The target is a DUF1854 domain-containing protein from Verrucomicrobiota.

Target sequence: MDQTISLYRDAWGQLMMEQEGKHSHVFLKPCFPWSEPERHLSLRDKEGVELAVVENLNDLDEESREAANAELKQARFCFEITGIESVERDFELRVWKVRTSEGPRRFLTHLDTWPLKLPGGVLILRDLAGDLYRVSDPDKLDKKSGKLFWAFRD

Starting minibinder sequence: SRARRRRIAELRARLQDLDDRLYVLRRLYNEAVRRHGAGSPEAQALQRQIDEVSAEFRRVLAEYEAAAR

Modelled complex:
């Protein structure tokens, strides 16, 4: 990637990227938010097309770092699923309605998203927003939840 | 090239899955330490898993960074 990238906020607060005289509205997403939160920062347009990658936050000038940091302060969460109310298809997405230790939640995944399996039978889903949903012990789900989740095990 | 971009995308997807695994494993480790202590078999098993996934993350990250150069 070309290293002559400038980031700024426009008058409306949108994150803008300037590169070789071209100005684009961009959305910033760390590729590995847990392990490498300040490296490999993806800059994408509104259609999700990656326009550039900032290899390290420290490669940017001060103004660009300040613009990027505001975007990077968003919290990401991991929720413990304690029950499943429904799992339904809605066009090209899967809609999950679940009970969590922090209350009921609704989240979306792509149809081809499948749980990641950890040793000990723990399962993880990542939703479209990048939040994680954990089933620590699928065998302890109630009967309805177990039936709904059965197709996603193994 | 197109092949280079495809390889970069594949490595990135694998790294993202490893990153998710590490995050959850670290939370499970902290829970095990609170419940059973740091020296417990539960905490030690999770620490070994973290070490294994972390080593894989670093190995794949090196490939990703080399491909992106």
């Amino acid at each position: 990637m070309d290293q002559t990238i400038s980031l700024y906020r426009d008058a409306w607060g949108q994150l803008m990227m300037e590169q070789e005289g071209k100005h684009s509205h961009v959305f910033l997403k760390p590729c590995f938010p847990w392990s490498e939160p300040e490296r490999h920062l993806s800059l994408r347009d509104k259609e999700g097309v990656e326009l550039a990658v900032v290899e390290n936050l420290n490669d940017l000038d001060e103004e660009s770092r300040e613009a990027a940091n505001a975007e990077l302060k968003q919290a990401r969460f991991c929720f413990e699923i304690t029950g499943i109310e429904s799992v339904e298809r809605d066009f090209e997405l899967r809609v999950w309605k679940v009970r969590t230790s922090e209350g009921p939640r609704r989240f979306l995944t792509h149809l081809d998203t499948w749980p990641l399996k950890l040793p000990g039978g723990v399962l993880i889903l990542r939703d479209l927003a990048g939040d994680l949903y954990r089933v620590s012990d699928p065998d302890k789900l109630d009967k309805k939840s177990g039936k709904l989740f059965w197709a996603f095990r193994d | 090239s197109r092949a280079r971009r495809r390889r970069i995308a594949e490595l990135r997807a694998r790294l993202q899955d490893l990153d998710d695994r590490l995050y959850v494993l670290r939370r499970l480790y902290n829970e095990a330490v609170r419940r059973h202590g740091a020296g417990s078999p539960e905490a030690q098993a999770l620490q070994r898993q973290i070490d294994e996934v972390s080593a894989e993350f670093r190995r794949v990250l090196a490939e990703y960074e080399a491909a992106a150069r």

All structures and outcomes described here are predicted by computer models, and none has been checked by experiment.

The first candidate carries R27Q, in the binder's first helix, and scores above the starting design. R27 lies against the target's C78, but it also holds a positive charge near the target's R134. Glutamine keeps the C78 contact and is neutral, so relief of charge repulsion is the likely benefit. This candidate becomes the incumbent, the best design so far and the one on which the next substitution is made.

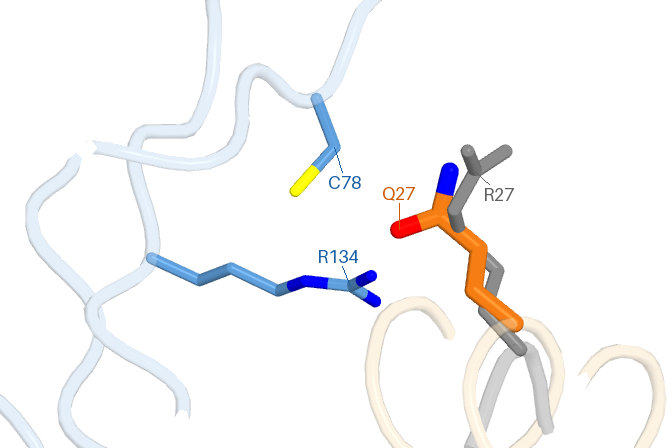
R27Q beside the target's C78 and R134, with the old side chain in gray, the new one in orange and target residues in blue. Dashes in these pictures mark polar contacts in a single prediction; the text follows the consensus of the predictions, so the two can differ.

F57R, in the second helix, scores far below the incumbent. The phenylalanine rests against the target's loop residues F32, S35 and E36. Arginine still reaches F32 and makes a hydrogen bond to S35, but loses E36. In the first helix, the binder's R12 and Q16 both let go of F32, and Q16 loses its hydrogen bond to the backbone of the target's C31. The aromatic ring seems to help seat both helices on this loop, so F57 stays.

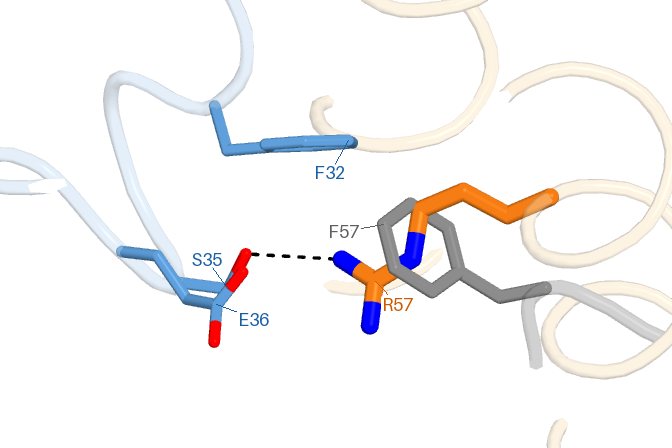
F57R with the target's F32, S35 and E36.

Next come Y23H and R34E, both in the first helix, and the pair scores above the incumbent. Y23 touches the target's W34, C78 and L132, whereas the smaller histidine touches only W34. The binder's Q27 now forms a hydrogen bond to the target's R134. Binder position 34 has no lasting contact before or after, although the charge reversal could act at a distance. The gain cannot be assigned to either substitution alone, and both are carried forward.

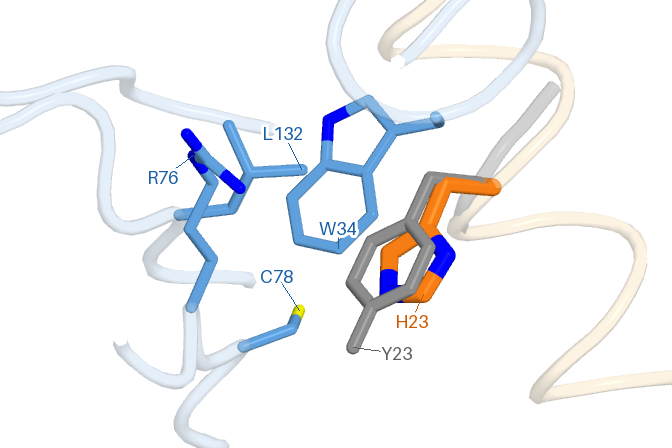
Y23H with the target's W34, R76, C78 and L132.

With D19S in the first helix and Y64E in the second, the candidate scores far below the incumbent. The model cannot place it reliably on the target, so only the old contacts offer guidance. D19 forms hydrogen bonds to the backbone of the target's W34 and S35 and to the S35 side chain, while Y64 lies against the target's F32 and H40. Serine is shorter and uncharged, and glutamate has no ring to offer. Either change could undo the fit, and neither is kept.

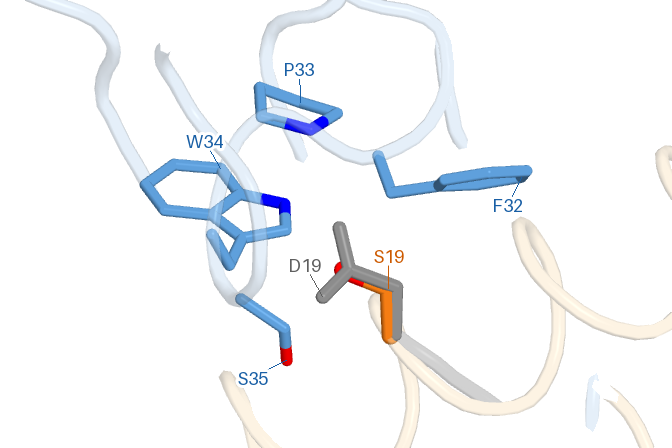
D19S, with the variant laid onto the earlier design's pose, beside the target's F32, P33, W34 and S35.

Q49M and Y64M put methionines into the second helix, and the result scores far below the incumbent. Both keep their predecessors' partners on the target: P119 for position 49, and F32 and H40 for position 64. Elsewhere, the binder's H23 gains contact with the target's L132, and Q27 loses its bond to R134. These small differences do not readily explain so large a drop. A flexible methionine may be a poor stand-in for a flat ring, but Q49M could also contribute. Both are dropped.

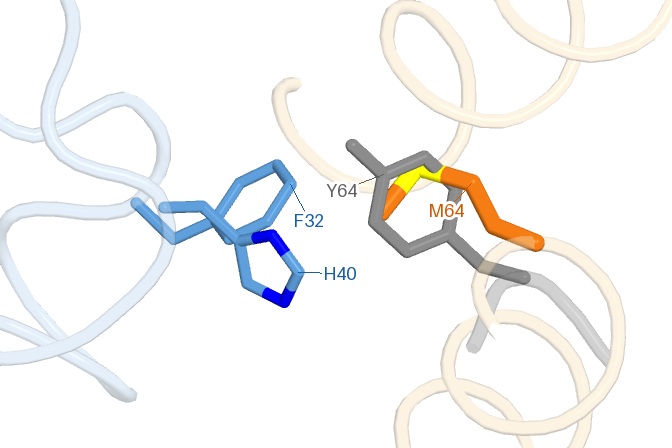
Y64M with the target's F32 and H40.

The next candidate, F57Y, adds just a hydroxyl group and scores far below the incumbent. Of the phenylalanine's partners on the target, F32, S35 and E36, tyrosine retains only S35. The site may have no room for a polar group at the tip of the ring. Together with the arginine result, this suggests a close fit to phenylalanine, which remains in place.

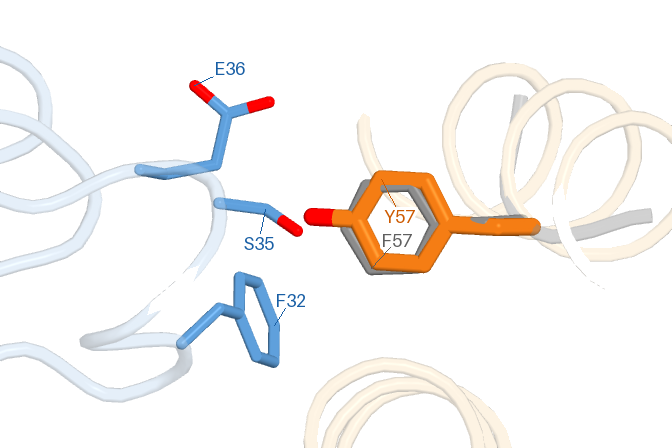
F57Y with the target's F32, S35 and E36.

Combining R21Q in the first helix with L61A in the second gives a candidate that scores far below the incumbent. R21 stretches across the target's L116 and L118, while glutamine reaches only L118. L61 touches the target's E36, and alanine makes no lasting contact. As with F57R, the binder's R12 and Q16 lose their hold on F32, and the bond from Q16 to the C31 backbone disappears. Shortening L61 may loosen the helices around that loop, though its effect is not isolated. The incumbent stands.

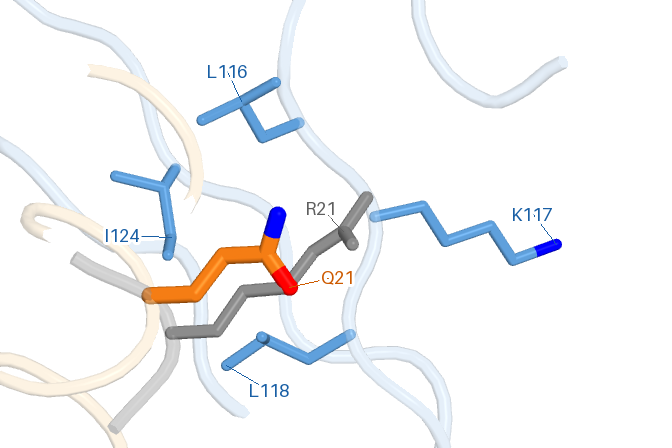
R21Q with the target's L116, K117, L118 and I124.

D17S, alone in the first helix, scores below the incumbent. Aspartate touches the target's L116 and forms a salt bridge with its R126. Serine preserves the L116 contact but has no charge to pair with the arginine. The missing salt bridge is the simplest explanation, and D17 is retained.

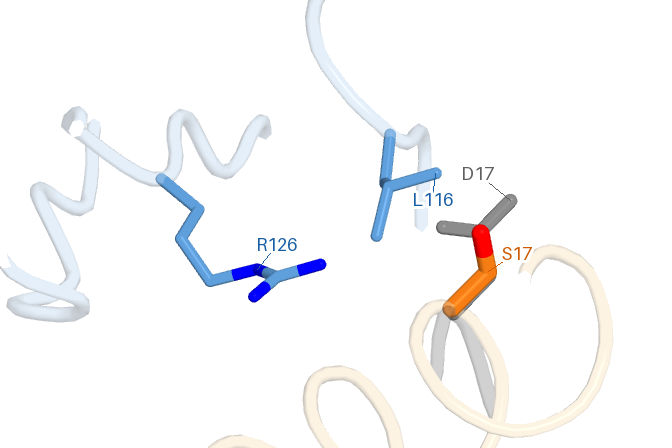
D17S with the target's L116 and R126.

A candidate bearing R12G in the first helix and Q49M in the second scores far below the incumbent. No dependable binding arrangement is predicted. In the incumbent, R12 lies along the target's C31 and F32 and forms a salt bridge with E50, despite the nearby positive charge of the target's R44. Glycine gives up that whole side chain and tends to destabilize helices. That is a plausible cause, but Q49M, at the contact with the target's P119, also appeared in an earlier poor candidate. Neither is adopted.

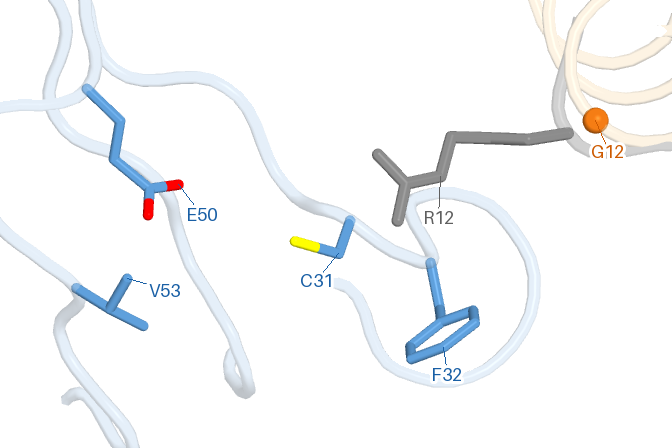
R12G with the target's C31, F32, E50 and V53.

Q16A, in the first helix, is paired with F57Y, and the candidate scores far below the incumbent. Again its position on the target is uncertain. Alanine cannot supply the side-chain hydrogen bond that glutamine can offer the target's C31 backbone, and it has less surface to lay against F32. However, F57Y causes a large drop by itself, so this result says little about Q16 specifically. Both are set aside.

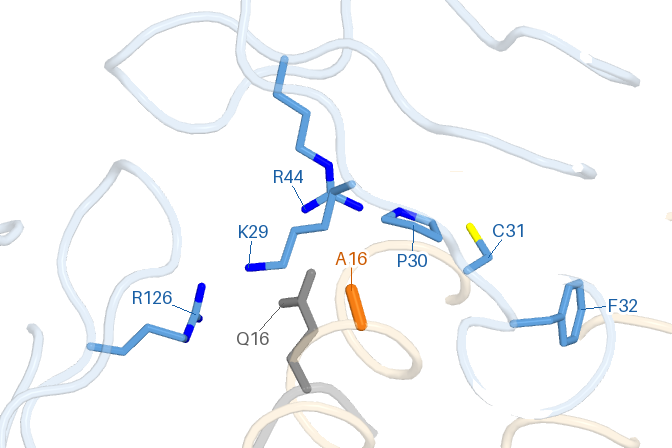
Q16A with the target's K29, P30, C31, F32, R44 and R126.

The first-helix substitutions R12Y and Q27I together score far below the incumbent. The model finds no convincing placement for this candidate. Tyrosine cannot reproduce the salt bridge from R12 to the target's E50, and isoleucine cannot make the hydrogen bond from Q27 to the target's R134. Added hydrophobic surface apparently does not compensate, although the separate costs are unknown. R12 and Q27 remain.

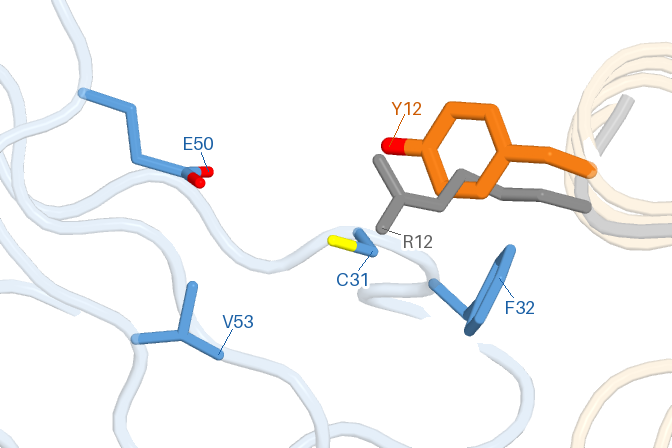
R12Y with the target's C31, F32, E50 and V53.

R58Q and E65D, both in the second helix, yield a candidate that scores far below the incumbent. R58 forms a salt bridge with the target's E36, and glutamine leaves no steady contact there. E65 forms a salt bridge with the target's R39 and a hydrogen bond with H40. Aspartate has the same charge but is one carbon shorter, and it only grazes those residues. Lost charge at one position and lost reach at the other may both matter, and the pair is discarded.

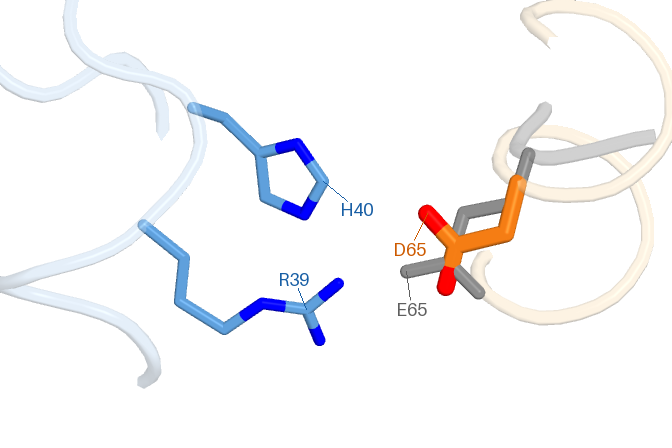
E65D with the target's R39 and H40.

When D17M and D20E are made in the first helix, the candidate scores below the incumbent. Methionine keeps the contact with the target's L116 but, like serine earlier, gives up the salt bridge to R126. Glutamate at position 20 retains its own bridge to R126 and touches the target's W34 without the aspartate's hydrogen bond. The binder's H23 gains a hydrogen bond to W34, while Q27 loses its bond to R134. Losing the charge at position 17 could account for the drop, which leaves the effect of D20E unclear. Both aspartates stay.

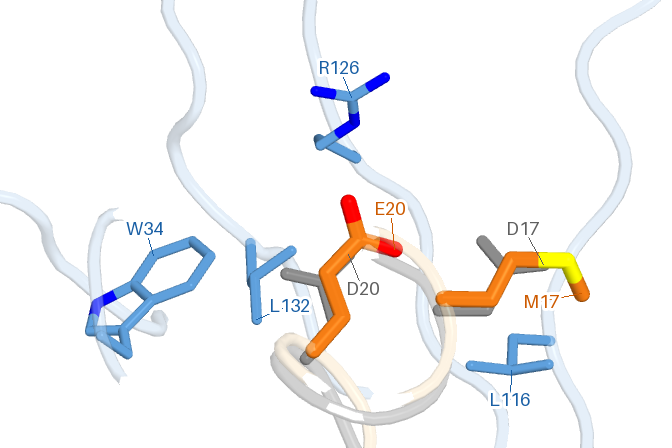
D20E and D17M with the target's W34, L116, R126 and L132.

R21M in the first helix, together with A68M near the end of the second, scores above the incumbent. Methionine 21 touches the target's L118 and loses the arginine's contact with L116. Position 68 has no lasting target contact in either form, so no new contact explains the gain. A nonpolar side chain may suit this leucine-rich surface, but A68M could contribute too. Since glutamine 21 also lost L116, that loss alone is unlikely to explain the earlier large drop. This candidate becomes the incumbent.

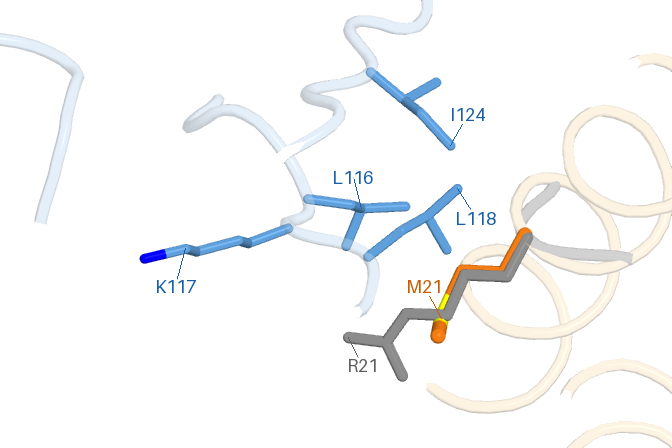
R21M with the target's L116, K117, L118 and I124.

The candidate with L15M and D19A, both in the first helix, scores far below the incumbent. L15 normally lies against the target's F32, and D19 supplies the hydrogen bonds to W34 and S35. Neither replacement keeps a steady contact. The binder shifts, with its R12 leaving the target's C31 and F32 and its H23 meeting the target's R76. The original side chains appear to fix the helix's position along the loop, though their roles cannot be separated here. Both are retained.

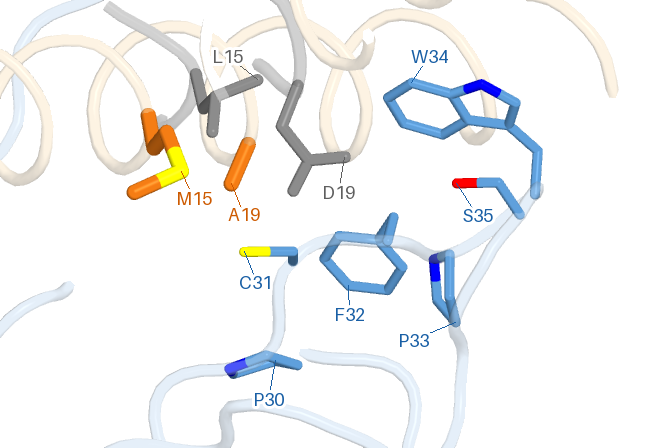
D19A and L15M with the target's P30, C31, F32, P33, W34 and S35.

R12A with D19T, again in the first helix, scores far below the incumbent. Alanine gives up the target's C31, F32 and E50 and touches W34 instead. Threonine only brushes W34 and makes none of the aspartate's hydrogen bonds. The binder moves, and its L15 and Q16 leave F32. Every candidate that replaces R12 or D19 either shifts or lacks a reliable placement, which suggests that they anchor the helix, although each was changed only alongside another residue. The incumbent is unchanged.

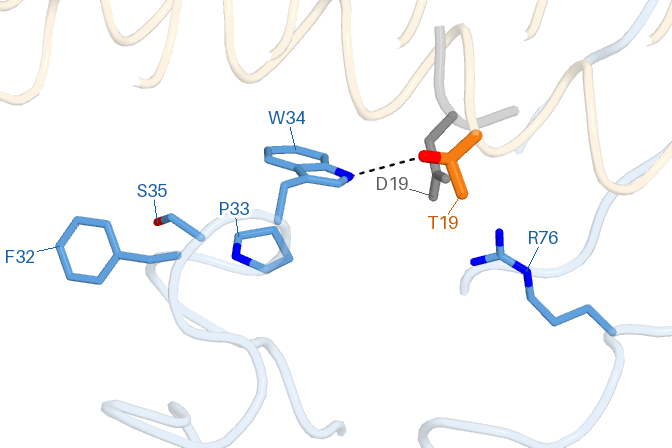
D19T with the target's F32, P33, W34, S35 and R76.

The best design overall carries R21M, Y23H, Q27 from the R27Q substitution, R34E and A68M. It scores far above the starting design, and its interface is predicted with confidence.

Final minibinder sequence: SRARRRRIAELRARLQDLDDMLHVLRQLYNEAVERHGAGSPEAQALQRQIDEVSAEFRRVLAEYEAAMR

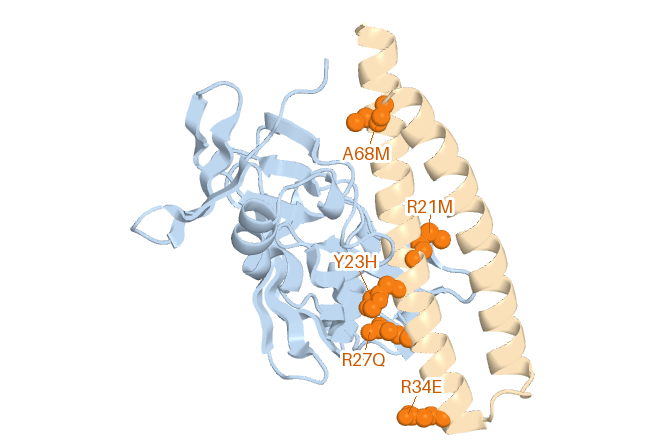
The whole final complex, with the target in pale blue, the binder in pale orange and side chains that differ from the start as orange spheres.

The predictions favor a binder that closely surrounds the target's loop from C31 to E36. The binder's R12, L15, Q16, D19, F57 and Y64 all meet the target's F32. Phenylalanine at position 57 has the most direct support, since both arginine and tyrosine fare much worse. Evidence from paired substitutions also favors an aspartate at 19 for hydrogen bonds to the target's W34 and S35, an arginine at 12 to reach its E50, and an aromatic ring at 64.

Around this center, the predictions favor complementary charges with enough reach: the binder's D17 and D20 against the target's R126, E31 against R134, and E65 against R39 and H40. Position 27 does better with neutral, polar glutamine than with arginine. On the target's strands, L118, I124 and V122 are covered by nonpolar side chains at binder positions 21, 24, 25 and 28, of which only 21 was varied. The changes to avoid are placing a positive charge beside the target's R134, removing the acid at binder position 17, and shortening or reshaping the side chains that hold the F32 loop.